# Mutating a minibinder against a Pseudomonas MarR regulator

The target is a MarR family DNA-binding transcriptional regulator from Pseudomonas: MLDLKNPTTQQAAMEAFFFGYQAFTAKADEMLERRGLSRVHQRIVFFIARYPGLSVKELLTALGVSKQALNIPLRQLMEMYLVNSVASQTDKRKRLLELTEDGAHFEQSLRREQVKLLQRVFAEAGEAAVDGWLAVNKALGENR

The starting minibinder is: MTPRQKEVYIAALLAIFDAEDEIEEGEPGSEELEELIDALDEFEDTGSDEAFKKLEAALDRFLS

In silico complex, binder last:
């Protein structure tokens, strides 16, 4: 039985969180590097896939970055024909973002590798450990 | 779309993104923004060399 107030348990949790995330992203990072892309590109396509018809302003808010930080990676994704833009039906001055068919496949391929890792480690760890992991991470996310 | 057309098209999209919520109707630059948006829409709809020339000119006016 772990003592949740023990500094050793807390340090182990911090290390597990850091290295777990590193492992979680490793294959996707390799796939991104082959195309000259980085995690910011994955985050962009993730949010556009999750929220079809997302505006650029909504994307900036979701990413927590400035227009300047977004423009270069967004330009790169459009040049690669992974992201498109369409005019809003309600506001001609606003552009909405969507993935192309290739962009959707690219995003899905990145996510699939992460799902494969989760499936493997969840099976090894067992249901009780997964339930605990979900509960802890949900609580962490609520403190954003 | 030629490499030049793609370059101008994406630059126009980024200019519109940067101008979003920054230029109200009647303010300086509003007419140029509307012309840029209209030219972009026409080029998206037609893909013609004539529409591209309009887009390129509208972008130049907006950025000047």
């Amino acid at each position: 039985m772990l003592d949740l107030k023990n500094p050793t348990t807390q340090q182990a949790a911090m290390e597990a969180f850091f290295f777990g995330y590193q492992a979680f992203t490793a294959k996707a990072d390799e796939m991104l590097e082959r195309r000259g892309l980085s995690r910011v590109h994955q985050r962009i396509v993730f949010f556009i896939a999750r929220y079809p018809g997302l505006s650029v302003k909504e994307l900036l808010t979701a990413l927590g970055v400035s227009k300047q930080a977004l423009n270069i990676p967004l330009r790169q994704l459009m040049e690669m024909y992974l992201v498109n833009s369409v005019a809003s039906q309600t506001d001609k001055r606003k552009r909405l973002l969507e993935l192309t068919e290739d962009g959707a496949h690219f995003e899905q391929s990145l996510r699939r590798e992460q799902v494969k890792l989760l499936q493997r480690v969840f099976a090894e760890a067992g249901e009780a450990a997964v339930d605990g992991w979900l509960a802890v991470n949900k609580a962490l996310g609520e403190n954003r | 779309m030629t490499p030049r057309q793609k370059e101008v098209y994406i630059a126009a999209l980024l200019a519109i993104f940067d101008a979003e919520d920054e230029i109200e109707e009647g303010e300086p630059g509003s007419e140029e923004l509307e012309e840029l948006i209209d030219a972009l829409d026409e080029f998206e709809d037609t893909g013609s060399d004539e529409a591209f020339k309009k887009l390129e000119a509208a972008l130049d006016r907006f950025l000047s």

All structures and changes in binding described here are computed predictions, not measurements.

Trial 1. The binder containing L14A/E20P is predicted to hold the target far more loosely than the starting design. In the starting binder, Leu14 rests against the target's Arg75, and Glu20 against its Lys94. The variant has no reliable bound position. Alanine offers less surface and proline restricts the loop after the first helix, so either could be responsible.

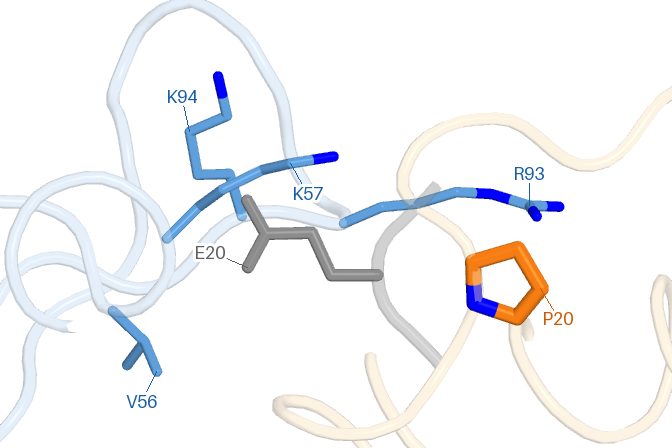
E20P is overlaid on the earlier design's pose, with the old side chain in gray, the new one in orange and target residues Val56, Lys57, Arg93 and Lys94 in blue. In every panel, a dashed line is a polar contact in that particular model; only those that persist from model to model count as bonds in the text.

Trial 2. For E7D/L13M/F17Y, the predicted change in binding is a decrease. The binder's Glu7 only grazes the target, but its Leu13 and Phe17 together cover the target's Val56, Leu74, Met78, Ser85 and Arg95. Tyrosine's hydroxyl may be unwelcome on this largely nonpolar patch, though the modelled complex is too uncertain to say.

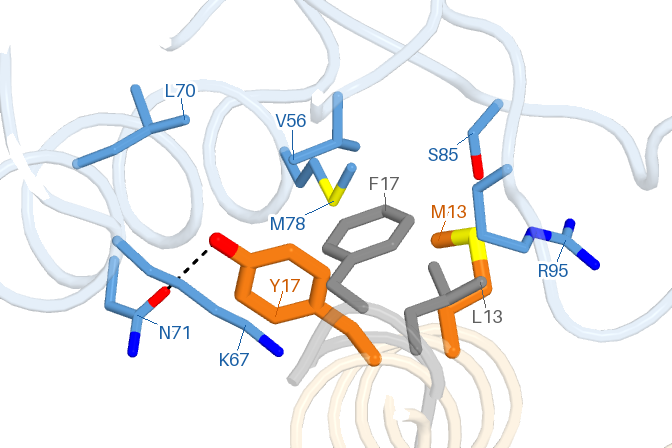
F17Y and L13M are shown with target residues including Val56, Met78 and Arg95.

Trial 3. Against the target, the K6R form is predicted to perform better than the starting design. Lys6, in the binder's first helix, hydrogen-bonds to the backbone of the target's Glu79. Arginine bonds instead to the target's Met78 backbone and to Tyr81, and also lies against that tyrosine. Its broad, flat tip probably helps by combining hydrogen bonding with packing. K6R is carried forward.

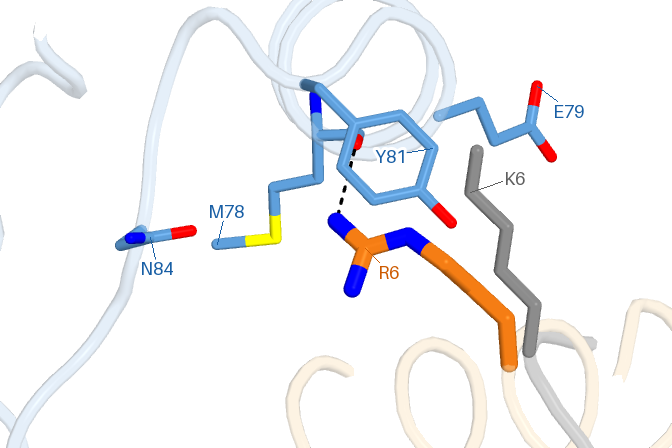
K6R is shown beside the target's Met78, Glu79, Tyr81 and Asn84.

Trial 4. It would seem that I37Q/D38Y leaves predicted affinity far below that of the best design so far. On the binder's second helix, Gln37 adds a hydrogen bond to the target's Arg93 backbone, but Tyr38 gives up aspartate's salt bridge to the target's Lys92. The binder's Ile23 and Ser30 also lose their hydrogen bonds to that arginine, and the losses apparently outweigh the gain.

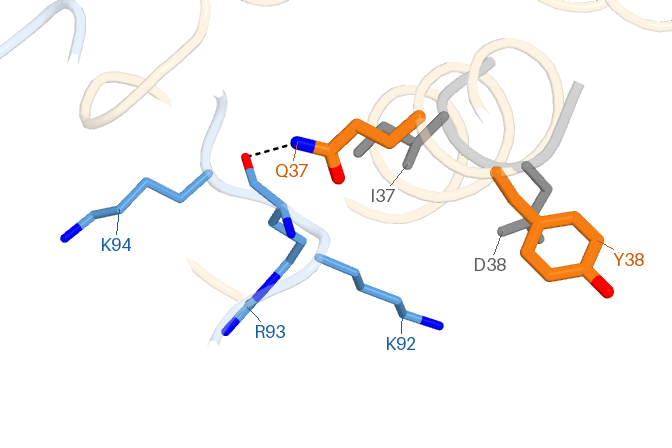
I37Q and D38Y appear with the target's Lys92, Arg93 and Lys94.

Trial 5. The computed effect of E7H/E20R/E34R is strongly unfavorable for binding. Beforehand, the binder's Glu34 forms salt bridges with the target's Lys92 and Arg93, while Glu20 touches the target's Lys67 and Lys94. No clear binding arrangement emerges afterward. Placing arginines near these positive side chains plausibly causes repulsion, although the part played by the binder's His7 cannot be separated.

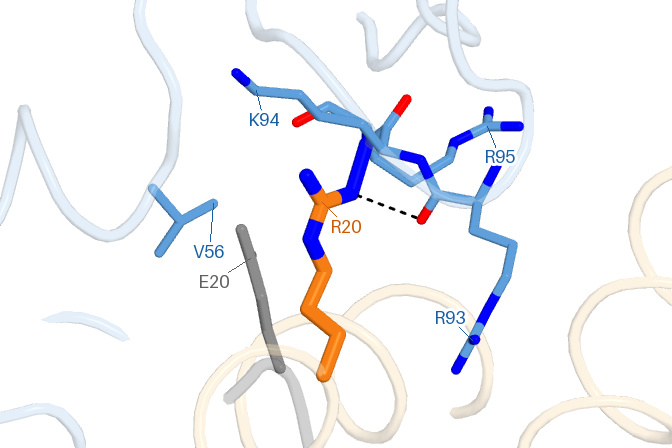
E20R is drawn with the target's Val56, Arg93, Lys94 and Arg95.

Trial 6. The sequence containing E22Q/L40F is expected to bind much more loosely. Glu22, in the binder's loop, pairs with the target's Lys67, and neutral glutamine cannot keep that salt bridge. The binder's Leu40 only brushes the target's Arg95, but a bulkier ring may fit poorly there. Without a dependable model of the complex, both explanations stay open.

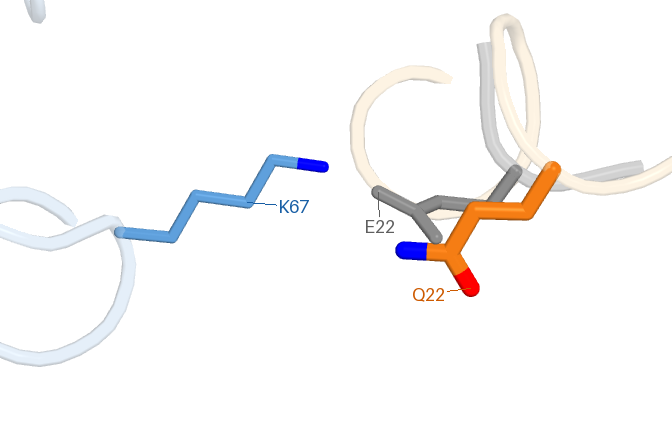
E22Q is shown with the target's Lys67.

Trial 7. For L14M/E24P, the predicted change in binding is an increase. The binder's Leu14 lies against the target's Arg75, and the longer, more flexible methionine keeps that contact while reaching the target's Asn71. Pro24, like the glutamate before it, hardly meets the target's Arg93, but it may steady the binder's loop. Either could help, and both are kept alongside K6R.

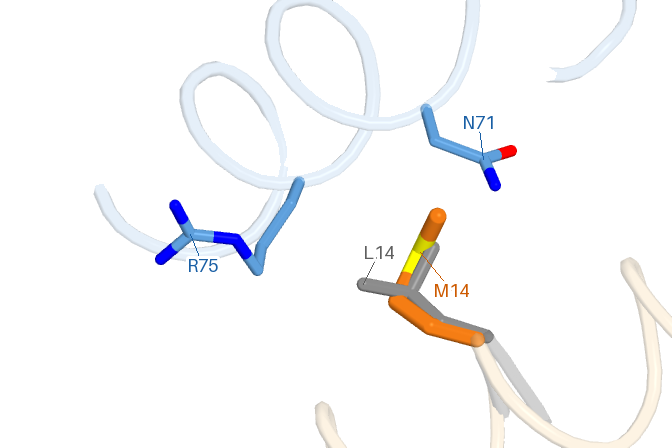
L14M appears beside the target's Asn71 and Arg75.

Trial 8. The M14Q/F17Q/L40Y form is predicted to perform far worse than the best design so far. The binder's Met14 and Phe17 supply nonpolar packing, the latter against the target's Val56, Leu74 and Met78. Polar glutamines are probably poor substitutes, and tyrosine adds bulk at binder position 40. The variant cannot be placed on the target with any certainty.

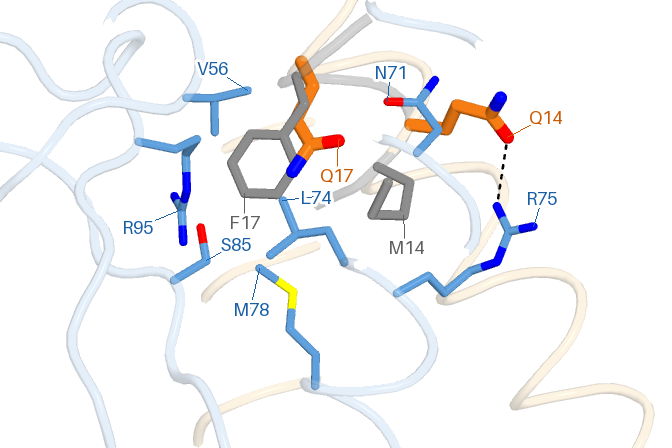
F17Q and M14Q are shown with target residues including Val56, Asn71, Leu74, Arg75 and Met78.

Trial 9. It appears that D18N/E20G/E34K leaves modelled affinity lower. The binder's Asn18 preserves aspartate's hydrogen bonds to the target's Lys67 and Asn71. Its Gly20, however, loses a backbone hydrogen bond to that lysine, and its Lys34 loses the salt bridges to the target's Lys92 and Arg93. These losses seem the likelier causes.

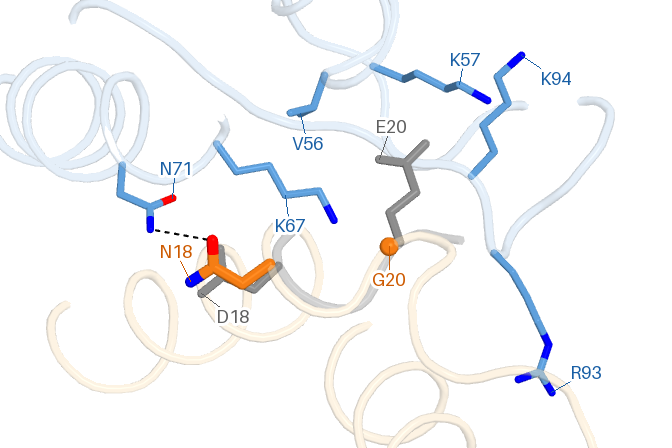
D18N and E20G are drawn with target residues including Lys67, Asn71 and Lys94.

Trial 10. The computed effect of F17L is roughly neutral for binding. Leucine still meets the target's Val56 and Arg95 but no longer reaches its Leu74 or Met78, while the binder's Glu20 gains contact with the target's Lys94. This suggests that a smaller hydrophobic side chain can stand in for the ring. With no clear gain, the binder keeps Phe17.

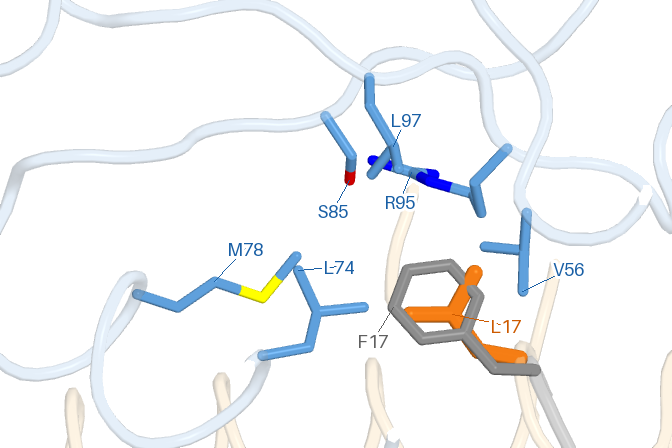
F17L is shown among target residues including Val56, Leu74, Met78 and Arg95.

Trial 11. The sequence containing I10N/M14L/E20W is predicted to bind far more weakly. The binder's Ile10 nestles against the target's Arg75, Met78 and Glu79, where polar asparagine probably packs less well. Binder position 14 returns to leucine, and position 20 trades its negative charge for a large ring. No convincing complex forms to show which matters most.

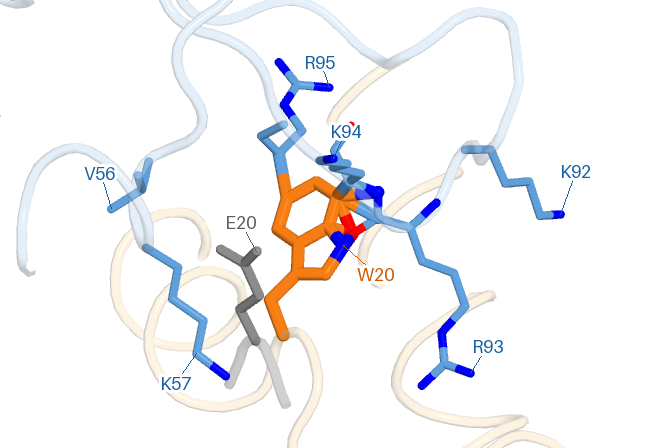
E20W appears with target residues including Val56, Lys57, Arg93 and Lys94.

Trial 12. For R6A, the predicted change in binding is a large decrease. The binder's Arg6 hydrogen-bonds to the target's Met78 backbone and Tyr81, whereas alanine makes neither bond and scarcely reaches the tyrosine. Because this mutation comes alone, it is good evidence that the modelled interface depends on a long, hydrogen-bonding side chain here.

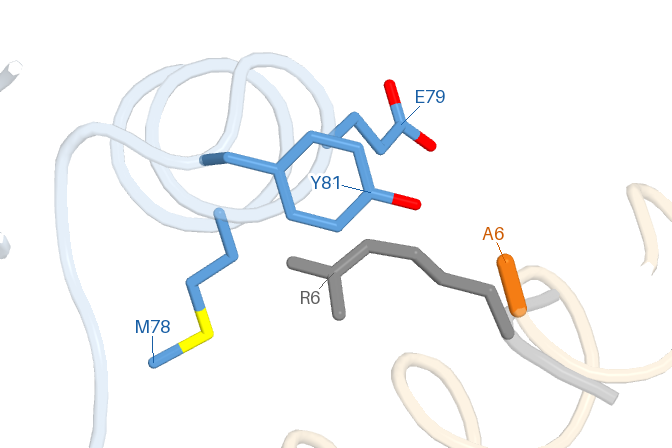
R6A is shown beside the target's Met78, Glu79 and Tyr81.

Trial 13. Against the target, the I10E/L13A form is expected to fare much worse than the best design so far. The binder's Ile10 and Leu13 sit a helical turn apart, and both touch the target's Met78. Glutamate would bring negative charge near the target's Glu79, and alanine would remove packing surface. Both are inferences, since the variant's bound position is unresolved.

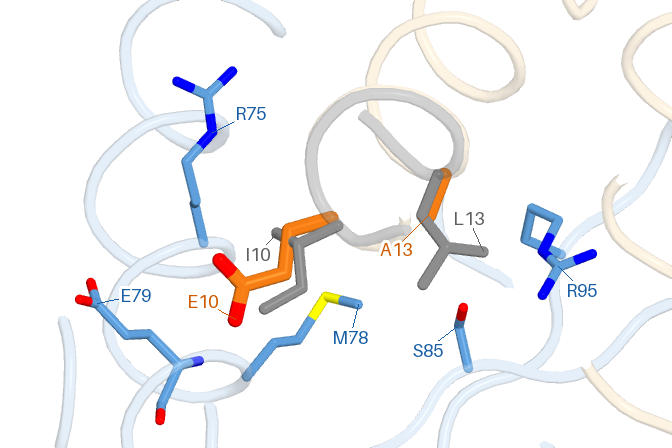
I10E and L13A are drawn with the target's Arg75, Met78, Glu79, Ser85 and Arg95.

Trial 14. It would seem that D18N/E20F/E34V leaves predicted affinity far lower. The binder's Asn18 again keeps its hydrogen bonds, and its Phe20 lies against the target's Arg93 and Lys94. Yet Val34 gives up the salt bridges to the target's Lys92 and Arg93, and the binder's Ile10, Asp21 and Ile23 lose their links to the target's Arg75, Lys57 and Arg93, respectively. The new contacts apparently cannot compensate.

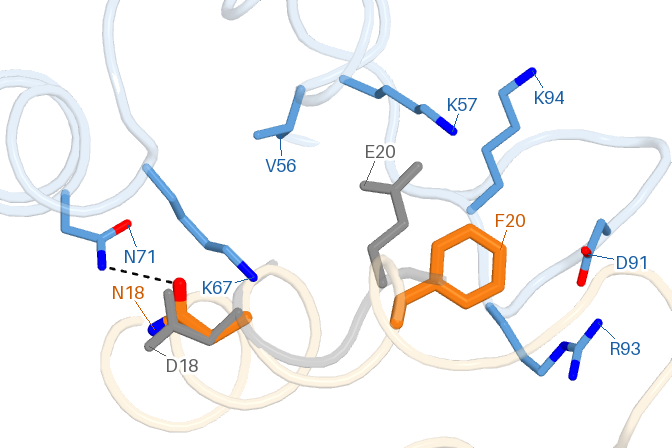
E20F and D18N appear with target residues including Lys67, Asn71, Arg93 and Lys94.

Trial 15. The computed effect of I23K/L33I/E44K is strongly unfavorable for binding. Binder positions 23 and 33 both let go of the target's Arg93. On the second helix, Lys44 exchanges glutamate's salt bridge with the target's Arg95 for a hydrogen bond to the target's Ser85 backbone. A looser hold on these arginines, with more positive charge nearby, may explain the result.

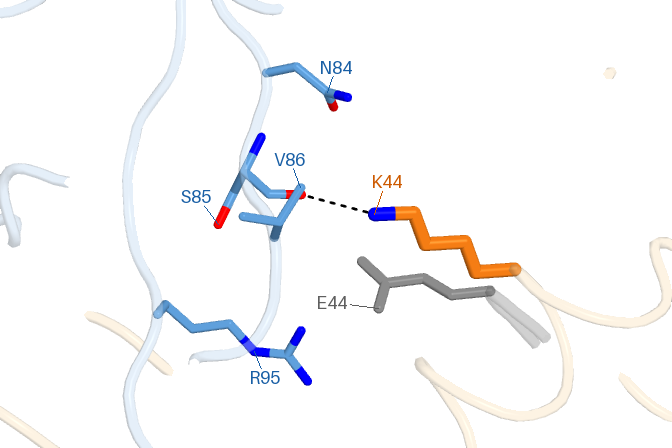
E44K is shown with the target's Asn84, Ser85, Val86 and Arg95.

Trial 16. The sequence containing A11D/E25P/I37V is predicted to bind more tightly. Binder positions 11 and 25 previously make no lasting contact, but now Asp11 forms a salt bridge with the target's Arg75 and Pro25 rests on the target's Arg93. The smaller Val37 still touches that same Arg93, though no longer the neighboring Lys92. Elsewhere, the binder's Ile16 meets the target's Arg95 and its Glu20 bonds to the target's Ser55. Together these gains seem to outweigh the loss of the binder's Ser30 hydrogen bond and Glu34 salt bridges. All three mutations are kept.

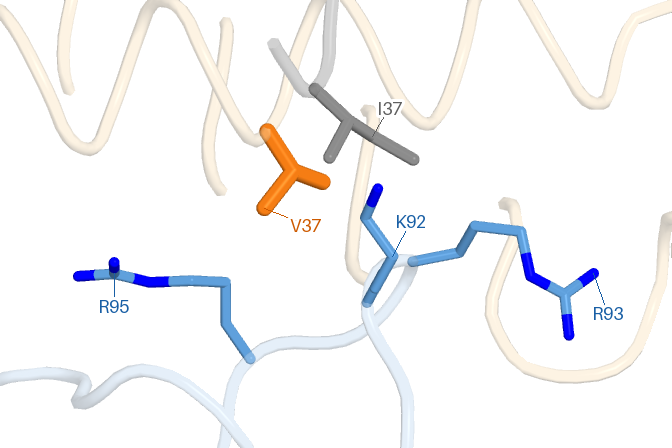
I37V is drawn beside the target's Lys92, Arg93 and Arg95.

Trial 17. For S30Q, the predicted change in binding is a decrease. Serine and glutamine both merely skim the target's Arg93 from the binder's second helix, so the local contacts do not explain it. The binder's Glu20 loses its hydrogen bonds to the target's Ser55 and Val56 backbone, which may reflect a shift in the loop. The binder keeps Ser30.

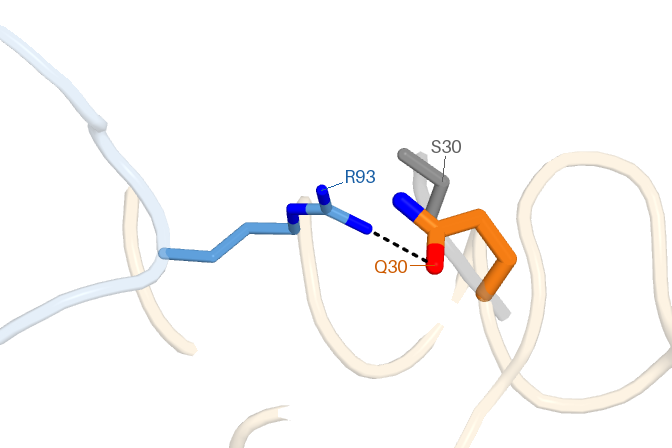
S30Q is shown with the target's Arg93.

The best design overall carries K6R/A11D/L14M/E24P/E25P/I37V. Its interface is modelled with confidence, and it is predicted to bind far better than the starting design.

Its sequence is: MTPRQREVYIDALMAIFDAEDEIPPGEPGSEELEELVDALDEFEDTGSDEAFKKLEAALDRFLS

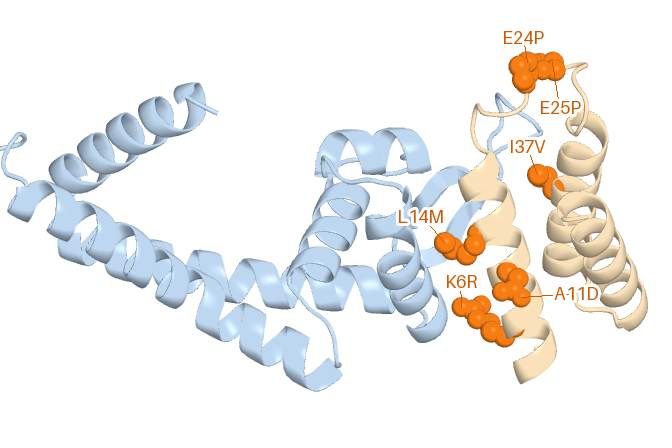
The whole final complex shows the target in pale blue and the binder in pale orange, with side chains that differ from the start as orange spheres.

For this target, the predictions favor a first helix with hydrophobic side chains at binder positions 10, 13, 14 and 17, covering the surface around the target's Val56, Leu74, Arg75 and Met78. Phenylalanine and leucine serve about equally at 17. Arginine at binder position 6, reaching the target's Met78 backbone and Tyr81, has the clearest individual support. The binder's Asp18 supplies hydrogen bonds, while its Asp11, Met14, Val37 and loop prolines are favored only as parts of combinations.

The predictions also favor acidic binder residues facing the target's positive ones: Asp11 with Arg75, Glu20 and Asp21 with Lys94, Glu22 with Lys67, and Asp41 and Glu44 with Arg95. The binder's Ile23, Pro25, Leu33, Glu34 and Val37 gather around the target's Arg93. The changes to avoid are alanine at binder position 6 and glutamine at 30 and, judging from combined mutations, polar or very small residues on the hydrophobic face, replacement of Glu20, and positive charge in place of the interface's acidic side chains.